# Recognizing a mixed-charge surface on an HxlR family regulator

A surface that mixes acids, bases and exposed hydrophobic groups poses a problem of placement: a binder must pair charges of both signs and cover the nonpolar patches without stranding polar groups away from water. The target here, a DNA-binding HxlR family transcriptional regulator from Actinomycetota, presented such a surface to a 63-residue minibinder. All structures and outcomes described were computed predictions, not experimental measurements.

Target sequence: MTHATGPGSYTGYCPQVQFAAELIGRRWTAAIIGVLTDLGHARFKDIRCRVPGLSDRLLADRLEELEGIGVVAQCPDAIGYSITEKGRELGPILCQLAAWSDRWSTELGDRPGRRAS

Starting binder: NPNLERRRLRQYIEKNGKALDVLIQIAYDKETKKFDVETAGLDDDIPEDIELTEEEYKALLAQ

Modelled complex:
Amino acid sequence: MTHATGPGSYTGYCPQVQFAAELIGRRWTAAIIGVLTDLGHARFKDIRCRVPGLSDRLLADRLEELEGIGVVAQCPDAIGYSITEKGRELGPILCQLAAWSDRWSTELGDRPGRRAS
Amino acid sequence: NPNLERRRLRQYIEKNGKALDVLIQIAYDKETKKFDVETAGLDDDIPEDIELTEEEYKALLAQ
């Protein structure tokens, strides 16, 4: 059920869904969350090496944004970044998006560089 | 860990006549007296790794 407490009580618009969609839809955000979910924690360079094409400037900017909303945090006992509990909850959601994209892959044509699975 | 001091900074440094934008992450363990550091150049065309001396890292921690 959507949270329809916003501007229209009978619309399909849900501000919470819109916020989440715009968050995970920013360039490279899903990739960074996926890498950190996979590793648990990682140094800056480890994340960069796992996401080809991601510039260091954009990675730094994206990590700062994700820290600001609590999806990512600095590792408490080391240099680097770790996924938070809030961030880990996005993992299954991203898996569902990937599954949807894979099911429609030939029709979509521009899907991310999925490898054999 | 009360013995671990950490600092993360984005700042410009000068190297070979160029101003370089860098992200510096430092951890210092007061008990073991060991530094761990990671420096990343944020300009897309930086040709080599950026290195800071131990004195420079200590100065950054003192800020």

Three binder strands and an adjoining loop faced the site. On the target, this comprised a charged helical stretch from D56 to E67, a patch where F44 lay between R43 and K45, and a loop running from C75 to G80 between the strand residues Q74 and Y81. Each trial mutated the best design so far, called the parent sequence.

## The first strand and neighbouring contacts

Trial 1 combined R6Y and L42S, and the predicted grip on the target loosened. On the first strand, tyrosine exchanged arginine's hydrogen bond to the target's C75 backbone for bonds to the backbone of P76, D77 and A78. In the binder's loop, serine gave up most of leucine's packing against target D56, R57 and A60, and binder D43 lost its salt bridge to R57. The new hydrogen bonds apparently did not repay these losses.

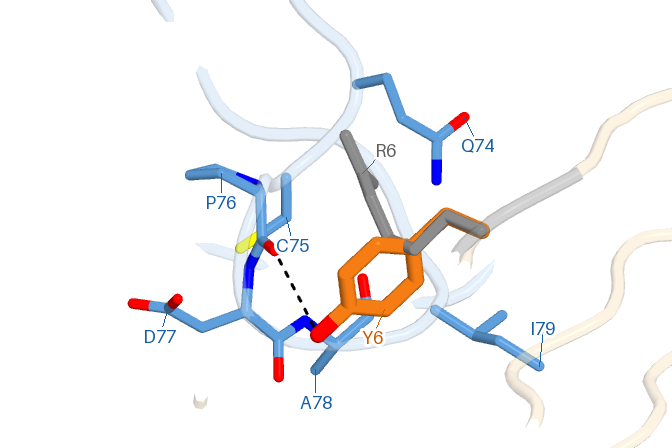
R6Y beside target Q74 to I79, with the old side chain gray, the new one orange and target residues blue. These views use one predicted model apiece and draw its polar contacts as dashes; only those that persist from model to model count as bonds in the text.

With R6Y, D36N and D44E in the sequence in trial 2, modelled affinity was lower. Tyrosine again bonded to the target loop's backbone, while binder loop position 44 made no lasting contact before or after. On the third strand, neutral N36 still lay against target I79 but lost the salt bridge to R43, a plausible cost even though binder E38 took up that arginine.

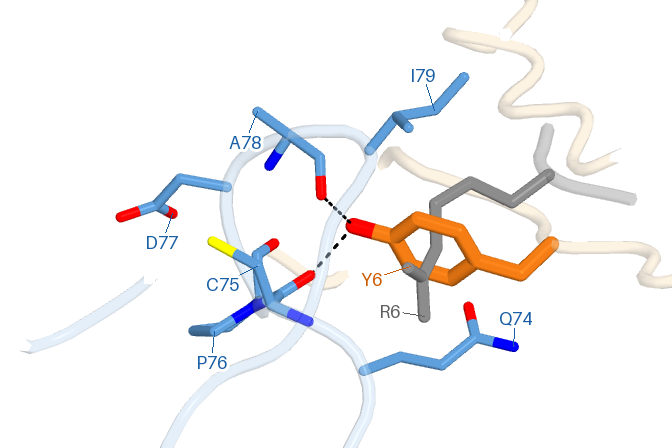
R6Y beside the target segment from Q74 to I79.

In trial 3, the complex bearing N1A, R10Q and D36G was predicted to be far looser than the parent's. No reliable binding arrangement emerged. Binder N1 had only grazed target D77, but first-strand R10 had paired with target D61 and E64, and D36 with target R43. Removing salt bridges from two regions at once was the likelier cause.

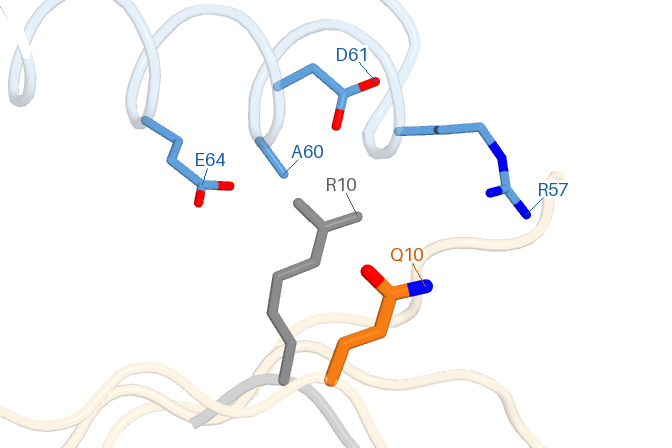
R10Q with target R57, A60, D61 and E64.

Predicted affinity for the N1R, R8Q and A40W variant of trial 4 stayed about the same. Position 1 still only brushed target D77. On the first strand, Q8 lost the salt bridge to target E67 but hydrogen-bonded to Y81, while on the third, W40 extended alanine's contact with target F44 to K45 and R48. Gains and losses may have cancelled, and the parent sequence was kept.

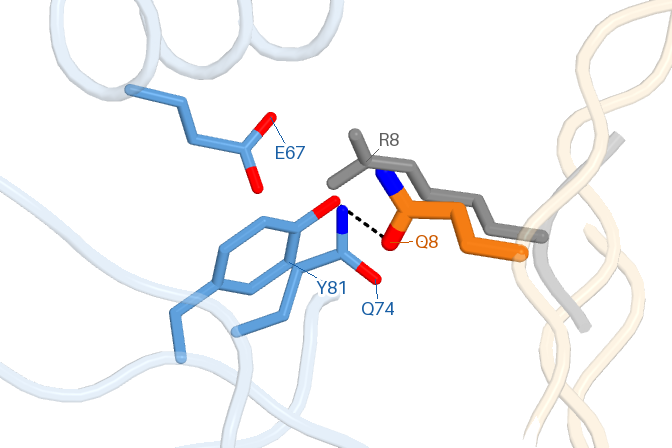
R8Q with target E67, Q74 and Y81.

Trial 5 introduced R6E, D36Q and D43E, and the computed grip loosened greatly. The binder could not be placed with confidence. R6E reversed a charge beside the loop carrying target D77, D36Q removed an acid paired with target R43, and D43E lengthened a partner of target R57. Any of these could have contributed.

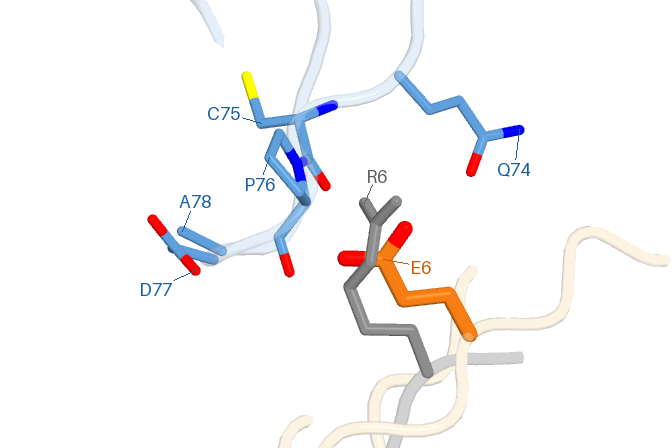
R6E beside target Q74 to A78.

Once R6Y, A40P and L42N were in place in trial 6, expected affinity was far lower, again without a dependable model of the complex. Proline lacks a backbone NH and may have distorted the strand where alanine had met target F44. Polar asparagine was probably also a poor substitute for the leucine lying on the target's helix.

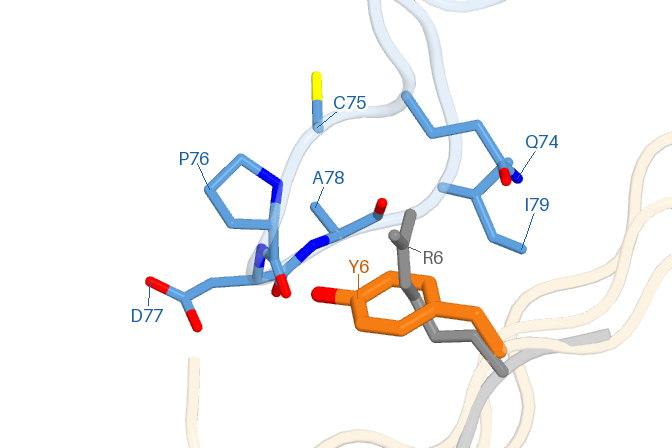
R6Y laid onto the parent's pose, beside target Q74 to I79.

## The second and third strands

The complex bearing Q25F, G41L and D44E in trial 7 was predicted to be about as tight as the parent's. On the second strand, F25 traded a hydrogen bond to target Y81 for added packing on F44. Binder L41, like the glycine before it, scarcely reached target D56, while binder E44 gained a hydrogen bond to target S55. Losses elsewhere, including the bridge from binder R10 to target E64, may have offset these additions. The mutations were not kept.

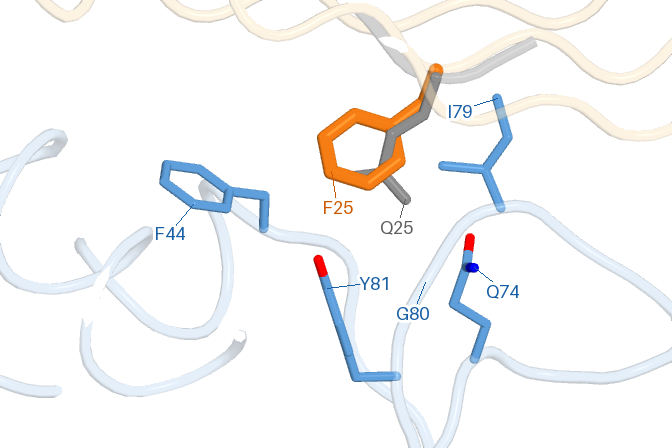
Q25F with target F44, Q74, I79, G80 and Y81.

For L23E with E38D, in trial 8, predicted affinity fell steeply and the binder's position became uncertain. L23E put a charge where leucine had covered the ring of target F44. Binder E38 had lain along target R43, F44 and K45, hydrogen-bonding to the backbone of the last two. Aspartate, one methylene shorter, may have been unable to reach.

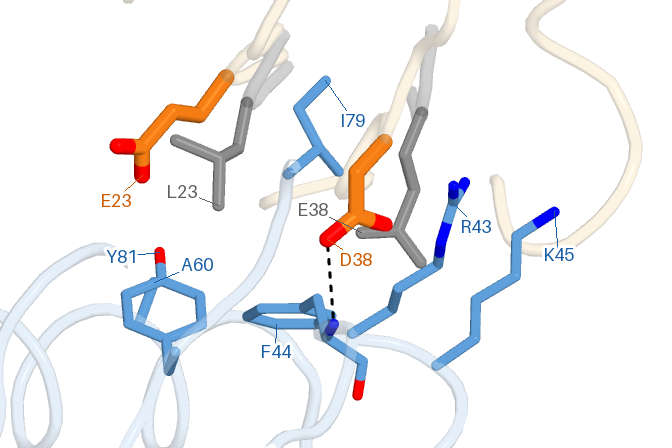
E38D and L23E with target R43, F44, K45, A60, I79 and Y81.

Trial 9 brought N1P, D21E and Q25D, and the predicted grip tightened. Proline rested against target P76 and D77, where asparagine had made only glancing contact, and second-strand E21 preserved the salt bridge to target R57. D25 left target Y81, stayed against I79 and hydrogen-bonded to the G80 backbone, while binder R8 gained a bond to Y81. A short carboxylate is a good acceptor for a backbone NH, although its contribution was not isolated. All three mutations entered the parent sequence.

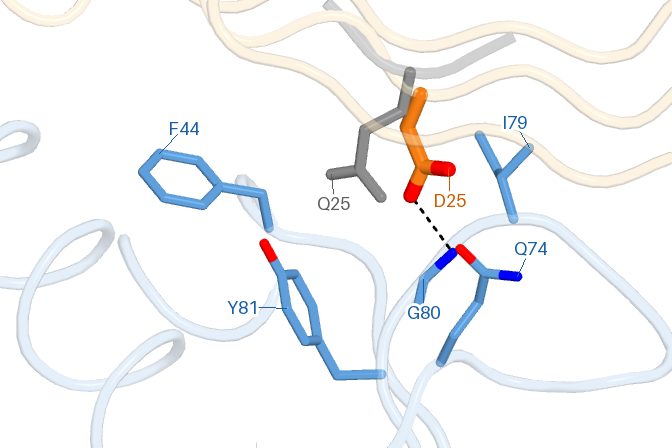
Q25D with target F44, Q74, I79, G80 and Y81.

With R7K, Y12W and E38D added in trial 10, modelled affinity was much lower, and no trustworthy placement was found. On the binder's first strand, R7 had only skimmed target Q74 and Y12 had made no persistent contact. Suspicion therefore fell again on the shortened acid at position 38.

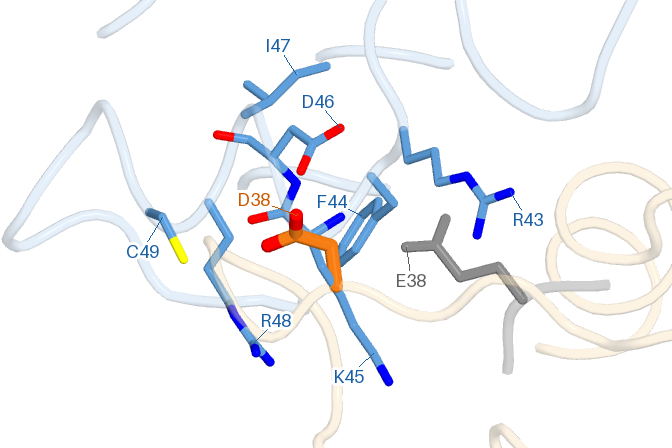
E38D laid onto the parent's pose, beside target R43 to C49.

In trial 11, the complex bearing R10K, E38K and D43N was expected to be far looser, and its geometry was unresolved. K38 would have brought a positive charge between target R43 and K45, and N43 removed an acid paired with target R57. K10 kept its charge but may have spanned target D61 and E64 less well than arginine's broad guanidinium group.

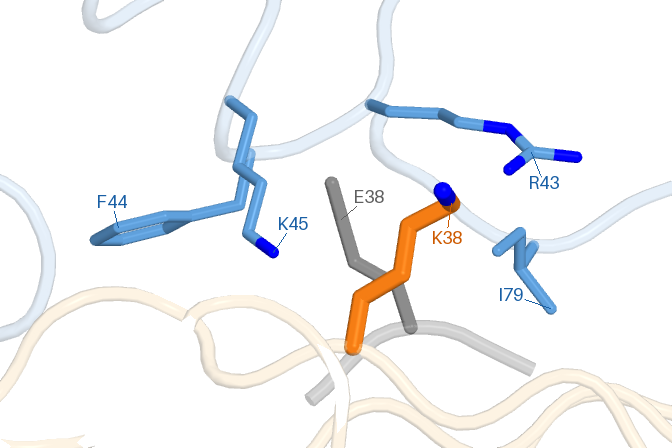
E38K laid onto the parent's pose, with target R43, F44, K45 and I79.

## The periphery of the interface

Predicted affinity for the I13V, E31K and I46T variant of trial 12 went up. Position 13 lay on the binder's first strand and the others in loops, and none held a steady contact with the target before or after. The contacts did not explain the gain. All three mutations were carried forward.

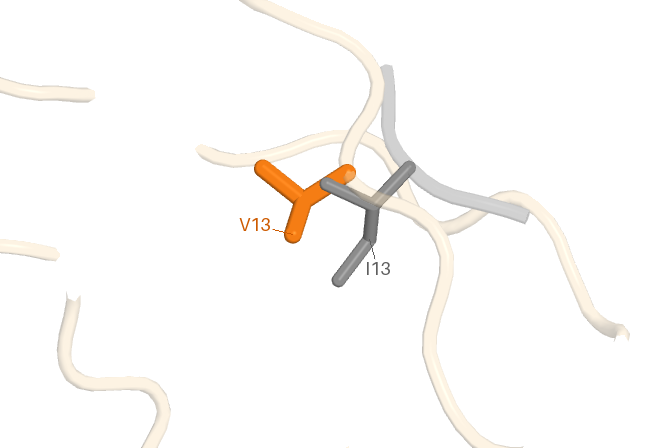
I13V, with no target residue close enough to be drawn.

Trial 13 paired N16D with L20W, and the computed grip tightened. Neither the loop residue at 16 nor the second-strand residue at 20 engaged the target consistently in either form, and a backbone hydrogen bond between binder T39 and target K45 disappeared. An effect on the binder's own fold was possible, but the contacts offered no explanation. This variant became the parent sequence.

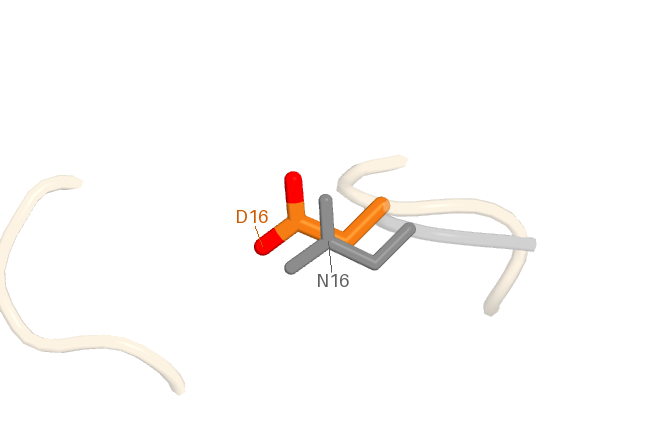
N16D, with no target residue near enough to show.

## Around the target's C75 to G80 loop

Once R6P and D25F were introduced in trial 14, predicted affinity was far lower. In this parent, R6 lay against target Q74, A78 and I79 and bonded to the backbone of C75 and A78, whereas proline touched only P76. F25 added packing on target F44 and Y81 but forfeited the G80 bond. Binder R8 also lost its bond to G80, and P1 and L4 left target D77. Extra nonpolar contact apparently could not replace the hydrogen bonds along this loop.

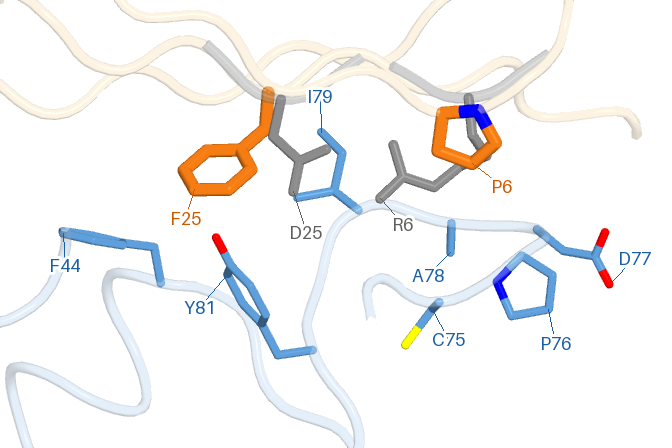
R6P and D25F with target F44, C75 to I79, and Y81.

The complex bearing P1Q, R6Y and D43S in trial 15 was modelled as much looser than the parent's. Each mutation shed contacts: Q1 released target D77, Y6 retained only the packing on target Q74, and S43 could not form the salt bridge to target R57. The return of binder T39's backbone bond to target K45 seemed insufficient to compensate.

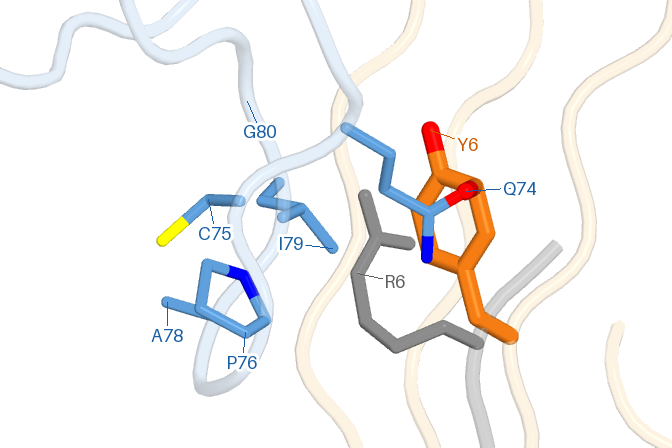
R6Y with target Q74, C75, P76, A78, I79 and G80.

For L23I, D25Q and I26Y, all on the second strand, predicted affinity dropped sharply in trial 16. I23 kept target F44 and added A60, Q25 kept the bond to target G80, and position 26 remained at the fringe of target I79. However, binder R6 and R8 lost their bonds to the target backbone at A78 and G80, respectively. Disturbance of the first strand may have mattered, since the local contacts did little to explain so large a fall.

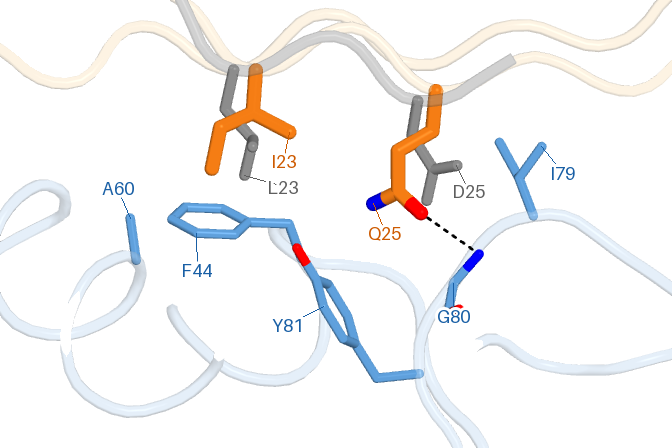
D25Q and L23I with target F44, A60, I79, G80 and Y81.

Trial 17 combined R6Y, D25E and D36N, and the expected grip loosened greatly. Y6 made neither of arginine's backbone hydrogen bonds, the longer E25 missed target G80, and N36 lost the bridge to target R43. Binder E38 paired with R43, as in trial 2, but now surrendered its bonds to the backbone of target F44 and K45. One acid seemed unable to do the work of two reliably.

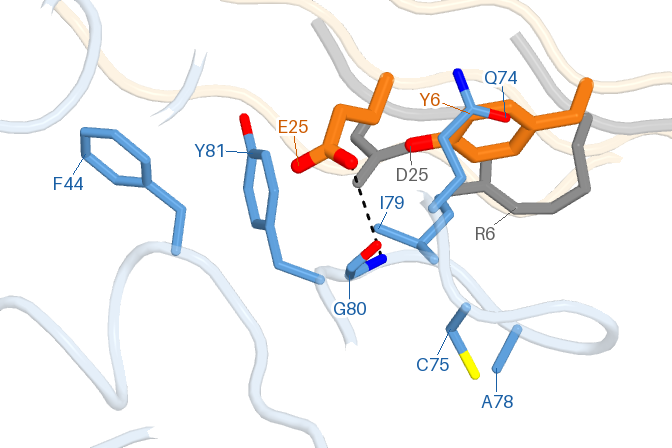
R6Y and D25E with target F44, Q74, C75 and A78 to Y81.

With R6L and A40N in the sequence in trial 18, computed affinity was essentially unchanged. Leucine lost arginine's hydrogen bonds but fitted against target Q74, P76 and A78, and binder R8 gained a bond to Q74. N40 met target F44 as alanine had. A positive charge at position 6 thus appeared dispensable in this setting, though the parent sequence was retained.

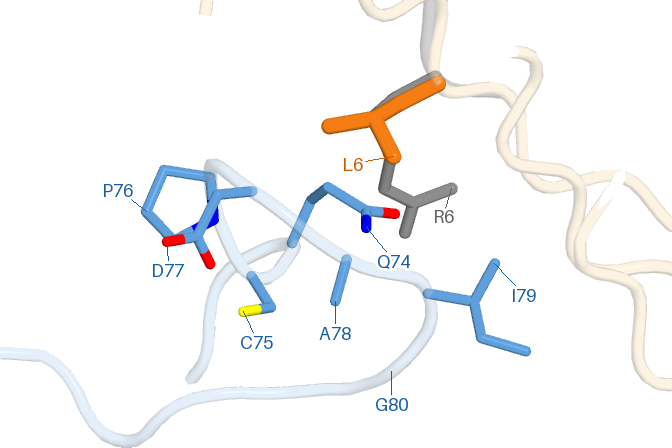
R6L beside target Q74 to G80.

In trial 19, the complex bearing R8H and D36Q was predicted to be looser. Histidine kept the contacts with target Q74 and Y81 but lost the E67 salt bridge and the G80 bond. Q36 gained packing on target A78 and a bond to the I79 backbone while losing the bridge to R43. Because trial 4 had tolerated losing the E67 pairing, the missing acid at 36 was a reasonable suspect, though not an isolated one.

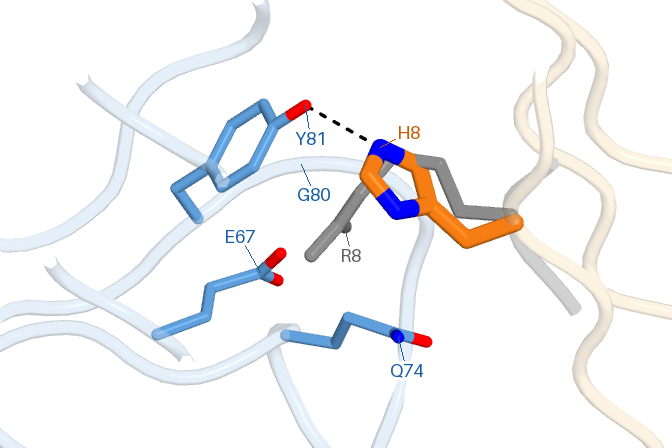
R8H with target E67, Q74, G80 and Y81.

## The interface as a whole

The best design came from trial 13 and carried N1P, I13V, N16D, L20W, D21E, Q25D, E31K and I46T. It was predicted to bind far better than the starting binder, with a confidently modelled interface.

Final binder: PPNLERRRLRQYVEKDGKAWEVLIDIAYDKKTKKFDVETAGLDDDTPEDIELTEEEYKALLAQ

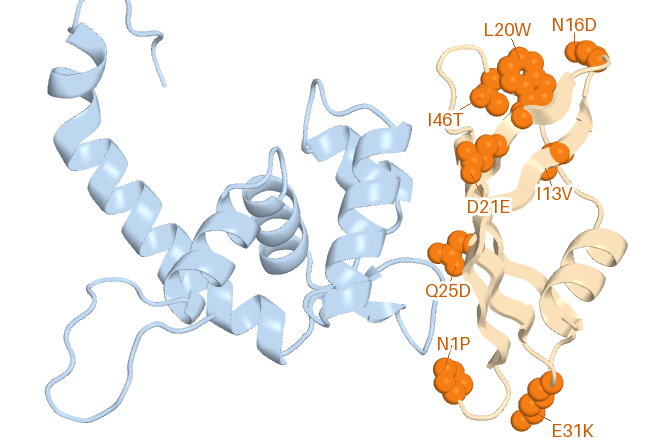
The final complex, with the target pale blue, the binder pale orange and side chains that differ from the start as orange spheres.

Since mutations always came in groups, the preferences at single positions remained inferences, and two improvements arose at residues without steady target contact. The predictions favored acids opposite the target's bases: binder D36 for target R43, and binder E21 and D43 for target R57. They favored glutamate at binder position 38, long enough to reach the backbone of target F44 and K45, and arginine at 10 for target D61 and E64. Leucines at binder positions 23 and 42 covered target F44 and the helix around A60, respectively.

Along the target's loop, the predictions favored proline at binder position 1, a short acid at 25, arginine or leucine at 6, and arginine at 8, where glutamine was also tolerated. Position 40 accepted alanine, tryptophan or asparagine. They disfavored variants that neutralized the binder's D36, shortened E38 or reversed its charge, replaced R10, L23 or D43, made L42 polar, put proline at 40, or put tyrosine, glutamate or proline at 6. At this site, a side chain's reach appeared to matter alongside its charge.